The starting design was a 76-residue minibinder that sat with one strand and one helix against a biotin/lipoyl attachment domain-containing protein from an unclassified Desulfotomaculum. All structures and outcomes described here were computed, not measured.

Target: MGKPVNAPMAGKILEIFVKVGDRVKKNDAIVMMETMKMNVRMFAPEDGIVKTVNVSPMENVKVNTTLITLG

Starting binder: SNDPLNMEVELDDPDEKELMDEVLEMLRSEKEVDAKAIRSEFKDLVKAFAGAKLSKRFIEFMKTLVDNFIEAKQQQ

The predicted pose of the binder on its target:
Amino acid sequence: MGKPVNAPMAGKILEIFVKVGDRVKKNDAIVMMETMKMNVRMFAPEDGIVKTVNVSPMENVKVNTTLITLG
Amino acid sequence: SNDPLNMEVELDDPDEKELMDEVLEMLRSEKEVDAKAIRSEFKDLVKAFAGAKLSKRFIEFMKTLVDNFIEAKQQQ
């Protein structure tokens, strides 16, 4: 069970920069999403290893949908 | 600080970028707190940029972000 990184708003996933097993550092880009026609780049909130990737490119998500988990 | 707001909005307008940074910093600095105080501070920040040419879409984006942040904190 990892620490979730959740969508801050409803929107569409444009790109996922990480995969399960990747080591990330705080502030590494993990997901690009589009909300209200604005591009929002999401960053890792802390160092960790990607445990799960819970979304796919072009998927529409709701606020608080888990994007990835870190462990 | 608050991990759920670890993000950057891609904006071309320097006034919109500055205001977005101010709003994100405000939200990151708030303890689990009074929604009225957060909304009041947000309104004050927007007023401070009243001379800037802020798009309606950008203002609506910020309002939605603030509302979602408050809702998420109230659910935790």

The binder's first strand and its flanking loops paired with a target strand, with backbone hydrogen bonds from binder N6, E8 and E10 to target F43, R41 and N39, respectively. The binder's third helix lay across a methionine-rich patch formed by target M9, M36 and M38, and continued toward target V63. Each trial was built on, and compared with, the best design so far, called the reference.

The first trial was E60D, on the third helix, where the glutamate grazed target M36. Predicted binding was preserved, and the reference stayed. The shorter aspartate made the same glancing contact, suggesting that side-chain reach mattered little here.

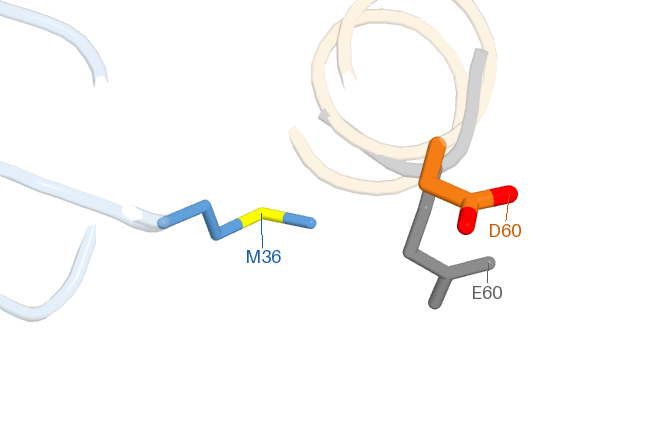
E60D beside target M36, with the old side chain in gray, the new one in orange and target residues in blue. Each close-up shows one of several predicted models, with close polar atoms joined by dashes; the text counts only contacts that most of the models share.

A72I came next, near the end of that helix, where alanine only brushed target N64. The swap produced tighter predicted binding and became the reference. Isoleucine packed against both V63 and N64 of the target. The larger nonpolar side chain probably covered loop surface that alanine was too short to reach.

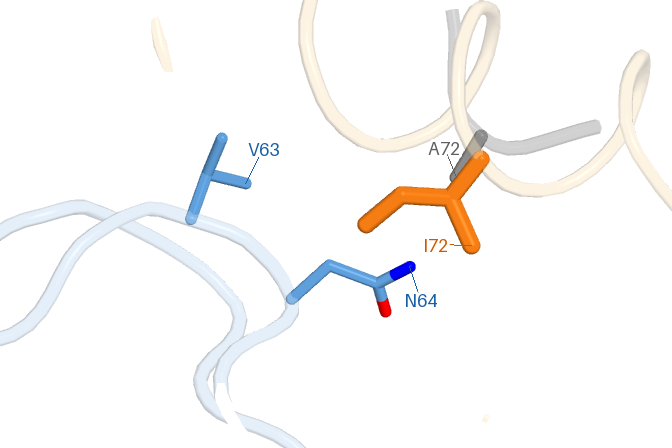
A72I with target V63 and N64.

N6H+E8A changed the strand region. Binder N6 had hydrogen-bonded to target N27 and the A44 backbone and lay against F43 and P45, while binder E8 had a salt bridge to target R41 and rested on F43. The pair matched the reference in predicted binding and was not kept. The bonds to N27 and A44 and the salt bridge disappeared, but the backbone pairing and packing survived, and binder E10 gained contact with target M32. The backbone seemed to matter more here than the polar side chains.

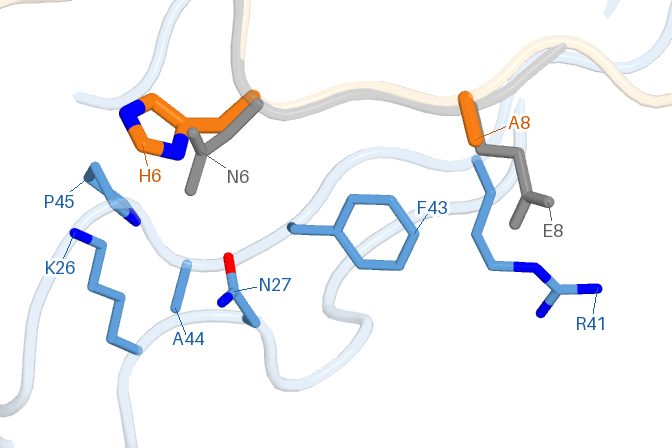
N6H+E8A with target K26, N27, R41, F43, A44 and P45.

D3L replaced an aspartate in the opening loop that skimmed target P45. With this swap, binding was expected to stay level, so the reference was unchanged. Leucine found no lasting contact with the target, which would explain why the added hydrophobicity brought nothing.

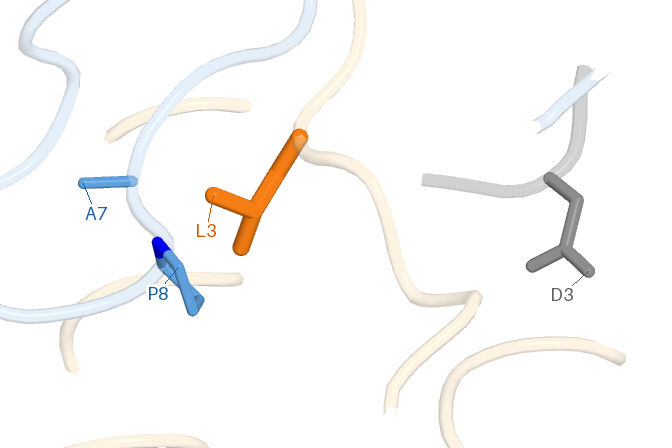
D3L near target A7 and P8, with the old binder laid onto the new pose.

I72L+Q75M altered the end of the third helix, where I72 lay against target V63 and N64 and Q75 had no persistent contact. The modelled interaction kept the strength of the reference, and neither swap was adopted. Leucine held N64 but let go of V63, and methionine stayed clear of the target. Binder R57 also settled against the like-charged target K37. Position 72 appeared to accept either bulky aliphatic residue.

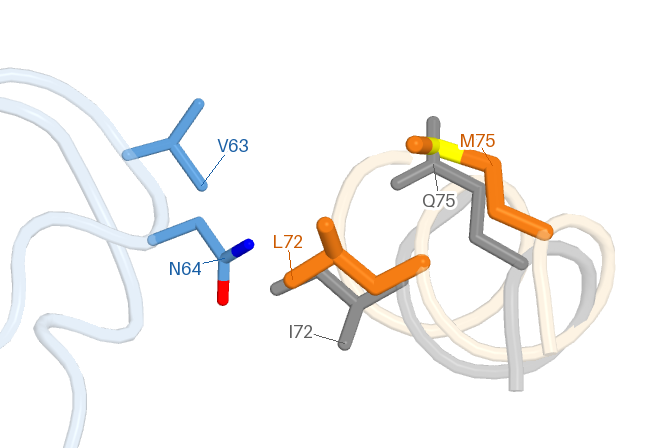
I72L+Q75M with target V63 and N64.

F61N changed a ring in the middle of the third helix that was surrounded by target M9, T35, M36, M38 and V40. Predicted binding was greatly diminished, and the swap was dropped. Asparagine reached only M36, packing on it and hydrogen-bonding to its backbone. Binder M7, V9 and L11 picked up contacts, but binder T64 left target M9, and hydrogen bonds from binder E10 and N68 were lost. A small polar group probably could not fill the largely nonpolar space the ring had occupied.

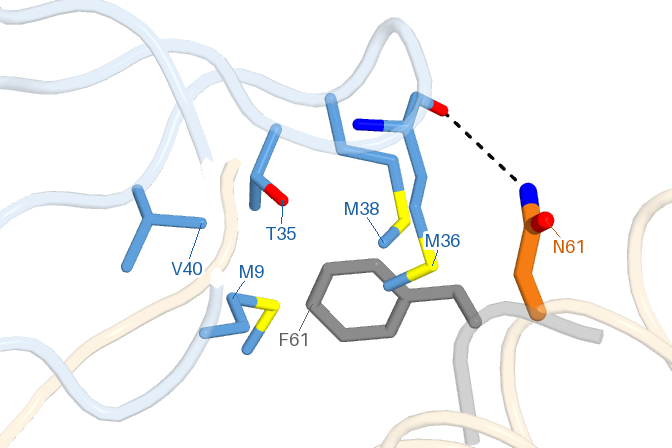
F61N with target M9, T35, M36, M38 and V40.

S40A+L45R fell on the binder's second helix, where neither residue had regular contact with the target. The pair left predicted binding unaltered and was not carried forward. The new side chains were also out of contact, so even the added charge probably had little to act on.

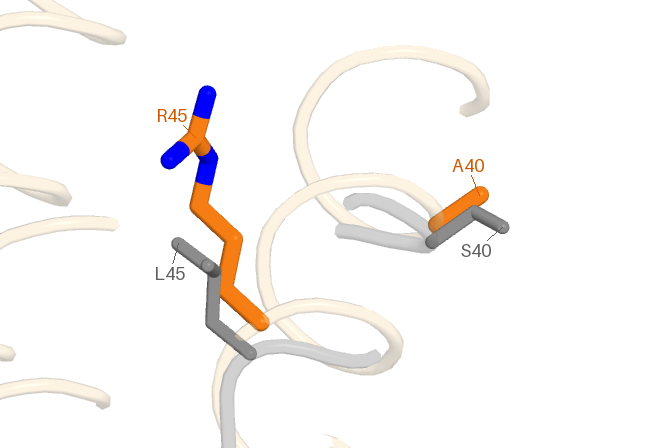
S40A+L45R, with no target residue close enough to be drawn.

M7Y+E8Q returned to the binder strand. M7 had nestled against target P8, V40 and M42, and E8 had met target R41 and F43. This variant fell far short of the reference in predicted binding and was discarded. Tyrosine touched the same residues as methionine, while glutamine kept the backbone pairing and F43 contact but lost the salt bridge.

Elsewhere, binder F61 came off target V40, I72 came off N64, and E10 lost a hydrogen bond to N39, although binder N6 and F58 gained contacts. Since N6H+E8A had given up the same salt bridge without apparent cost, suspicion fell on the rigid, bulky tyrosine, but this trial did not isolate it.

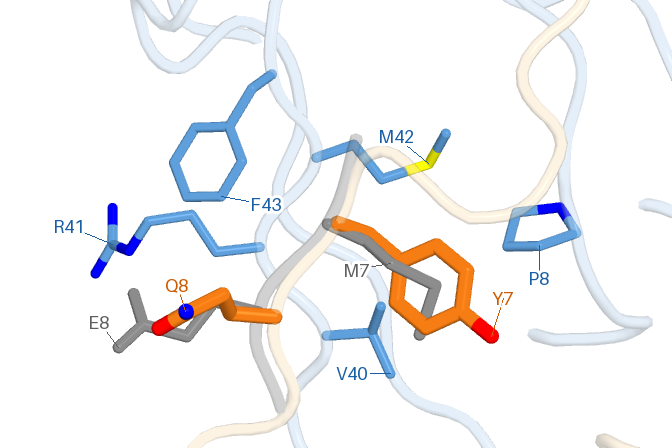
M7Y+E8Q with target P8, V40, R41, M42 and F43.

E10R reversed a charge just past the binder strand, where glutamate had packed on and hydrogen-bonded to target N39 and formed a salt bridge with R41. Binding was expected to decrease, and the reference kept its glutamate. Arginine retained the backbone bond to N39 but lost the other contacts with it, and put a positive charge near R41. Trading attraction for repulsion was the likely cost.

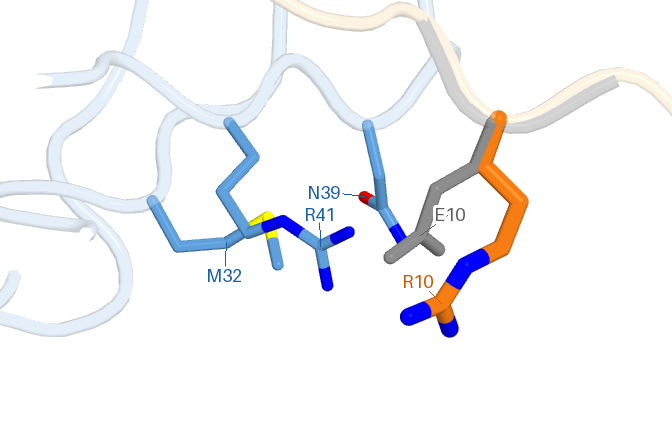
E10R with target M32, N39 and R41.

F61I+L65K changed neighboring turns of the third helix, where F61 sat in the methionine-rich patch and L65 leaned on target M9. The modelled interaction lost a great deal of strength, and the pair was rejected. The variant could not be placed reliably on the target, so its contacts were unknown. Removing the ring and bringing a charge to a nonpolar surface could each have contributed.

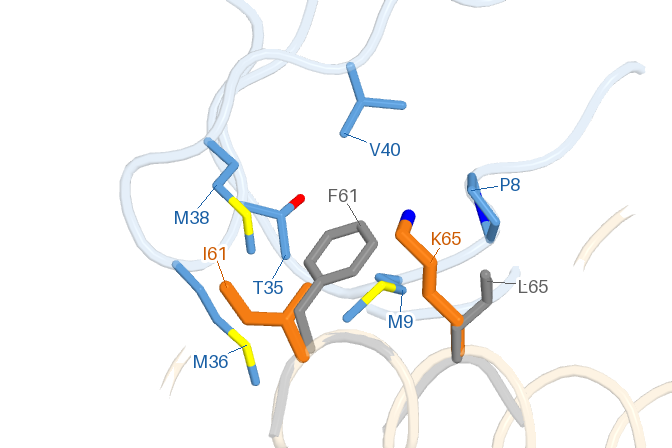
F61I+L65K laid onto the earlier design's pose, with target P8, M9, T35, M36, M38 and V40.

V9I added a single carbon to a strand residue that rested on target M38. Predicted binding was sharply reduced, so valine stayed. Isoleucine lost M38 and made only faint contact with target N39 and V40. The site may have been too tight for a longer branch, though the contacts alone did not explain so large a drop.

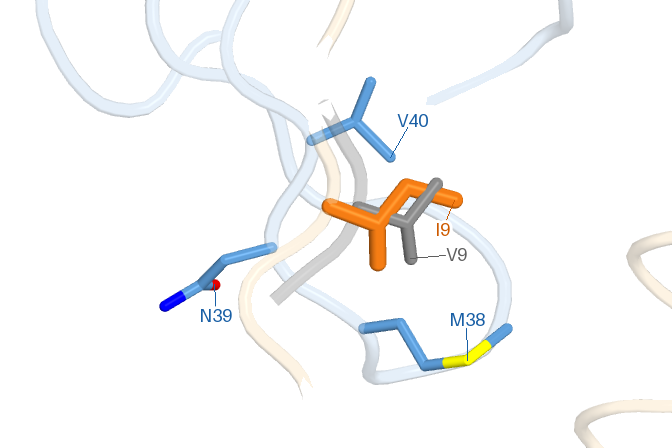
V9I with target M38, N39 and V40.

E60M revisited the helix glutamate, which in the current reference lay against target M36. The swap made no real difference to predicted binding and was set aside. Methionine merely grazed M36. Together with E60D, this suggested a peripheral position that needed neither a particular length nor a charge.

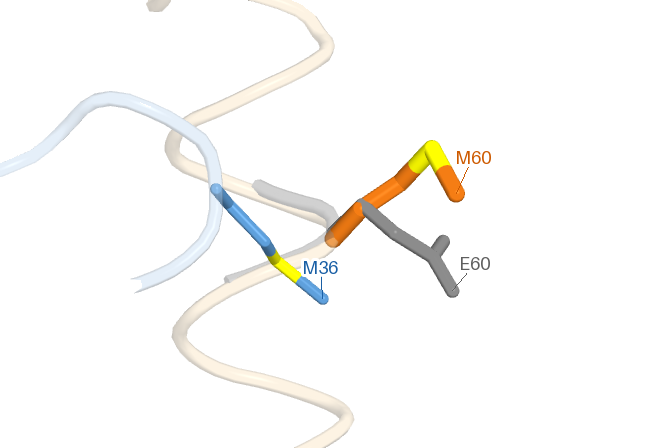
E60M beside target M36.

M7Q changed, on its own, the strand methionine that touched target P8, V40 and M42. It performed far below the reference in predicted binding and was not retained. Glutamine kept only V40. Binder V9 gained contact with that residue too, while binder I72 lost target N64. Glutamine is close to methionine in size, so its polarity was the likely problem. Read alongside the tyrosine variant, the site seemed to suit a side chain both nonpolar and flexible.

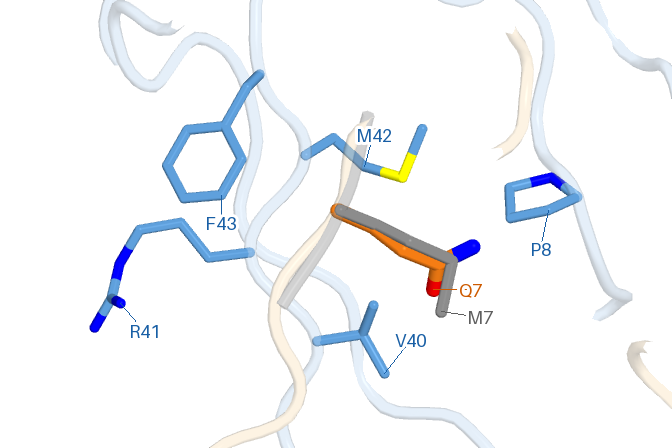
M7Q with target P8, V40, R41, M42 and F43.

P4N replaced a proline in the opening loop that had no settled contact with the target. Binding was expected to increase, and this variant became the reference. Binder N4 lay against N6 and P8 of the target. Removing proline's backbone constraint may have let the loop move onto this surface, so the gain need not have come from asparagine's own chemistry.

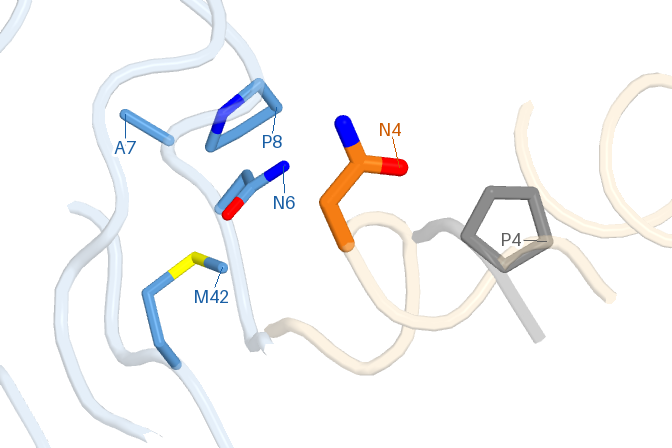
P4N with target N6, A7, P8 and M42, the old binder laid onto the new pose.

M62L+N68S changed the third helix. M62 had no sustained target contact, while N68 hydrogen-bonded to the backbone of target P8 and touched V63. The modelled interaction gained strength, and both swaps entered the reference. Leucine remained off the target, and serine gave up the hydrogen bond but packed on target M9 and V63. Binder F58 regained target M38, while binder N4 lost target N6 and binder M7 lost target M42. A smaller residue at 68 may have let the helix seat more closely, or leucine may have adjusted the binder's own packing; the two were never separated.

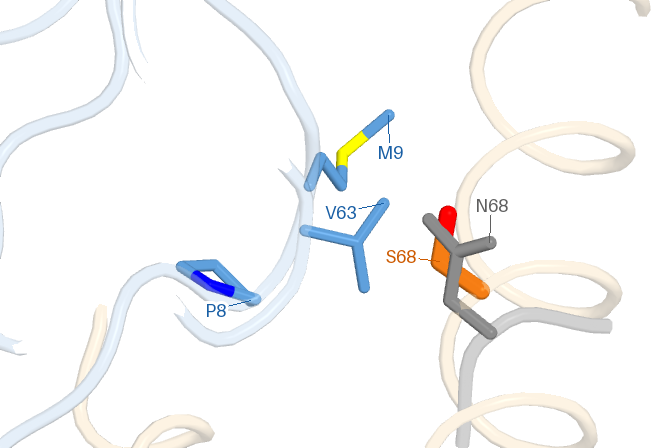
N68S with target P8, M9 and V63.

A50S lay in a binder loop, where alanine made no stable contact with the target. Predicted binding was maintained, and the reference stood. Serine was likewise out of contact, which probably left its hydroxyl with no role at the interface.

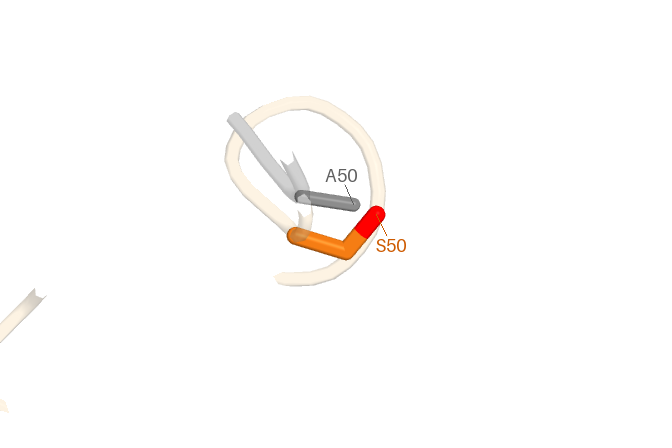
A50S, with no target residue near enough to be shown.

The best design overall carried P4N+M62L+N68S+A72I. Its predicted binding was far better than that of the start, and its interface was modelled with confidence.

Final binder: SNDNLNMEVELDDPDEKELMDEVLEMLRSEKEVDAKAIRSEFKDLVKAFAGAKLSKRFIEFLKTLVDSFIEIKQQQ

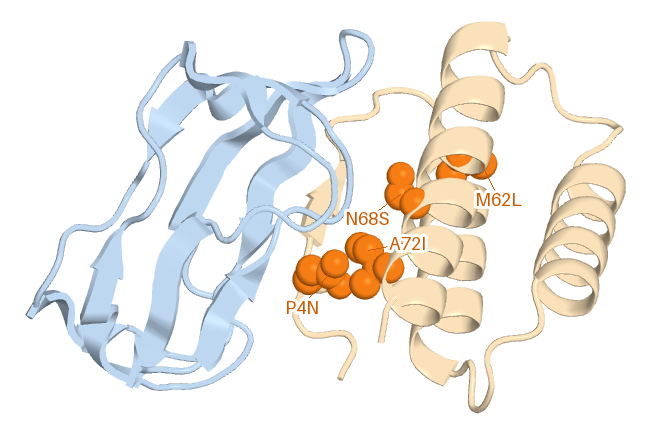
The final complex, with the target in pale blue, the binder in pale orange and the side chains that differ from the start as orange spheres.

For this target, the predictions favored a binder strand paired with target N39, R41 and F43, next to a closely fitted nonpolar core. That core called for phenylalanine at binder position 61 against target M9, T35, M38 and V40, methionine at 7 against P8 and V40, and valine at 9 against M38. An acidic residue at binder position 10 suited target R41. Leucine at 65 covered target M9, though it was never tested alone.

Around the core, the predictions favored a bulky aliphatic residue at binder position 72 by target V63 and N64, asparagine over proline at 4, and serine at 68 together with leucine at 62. Binder positions 3, 6, 8, 40, 45, 50, 60 and 75 tolerated the swaps tried in level-ranking variants. The changes to avoid, by prediction, were polar residues at 7 or 61, extra bulk at 9 and possibly at 7, and a positive charge at 10.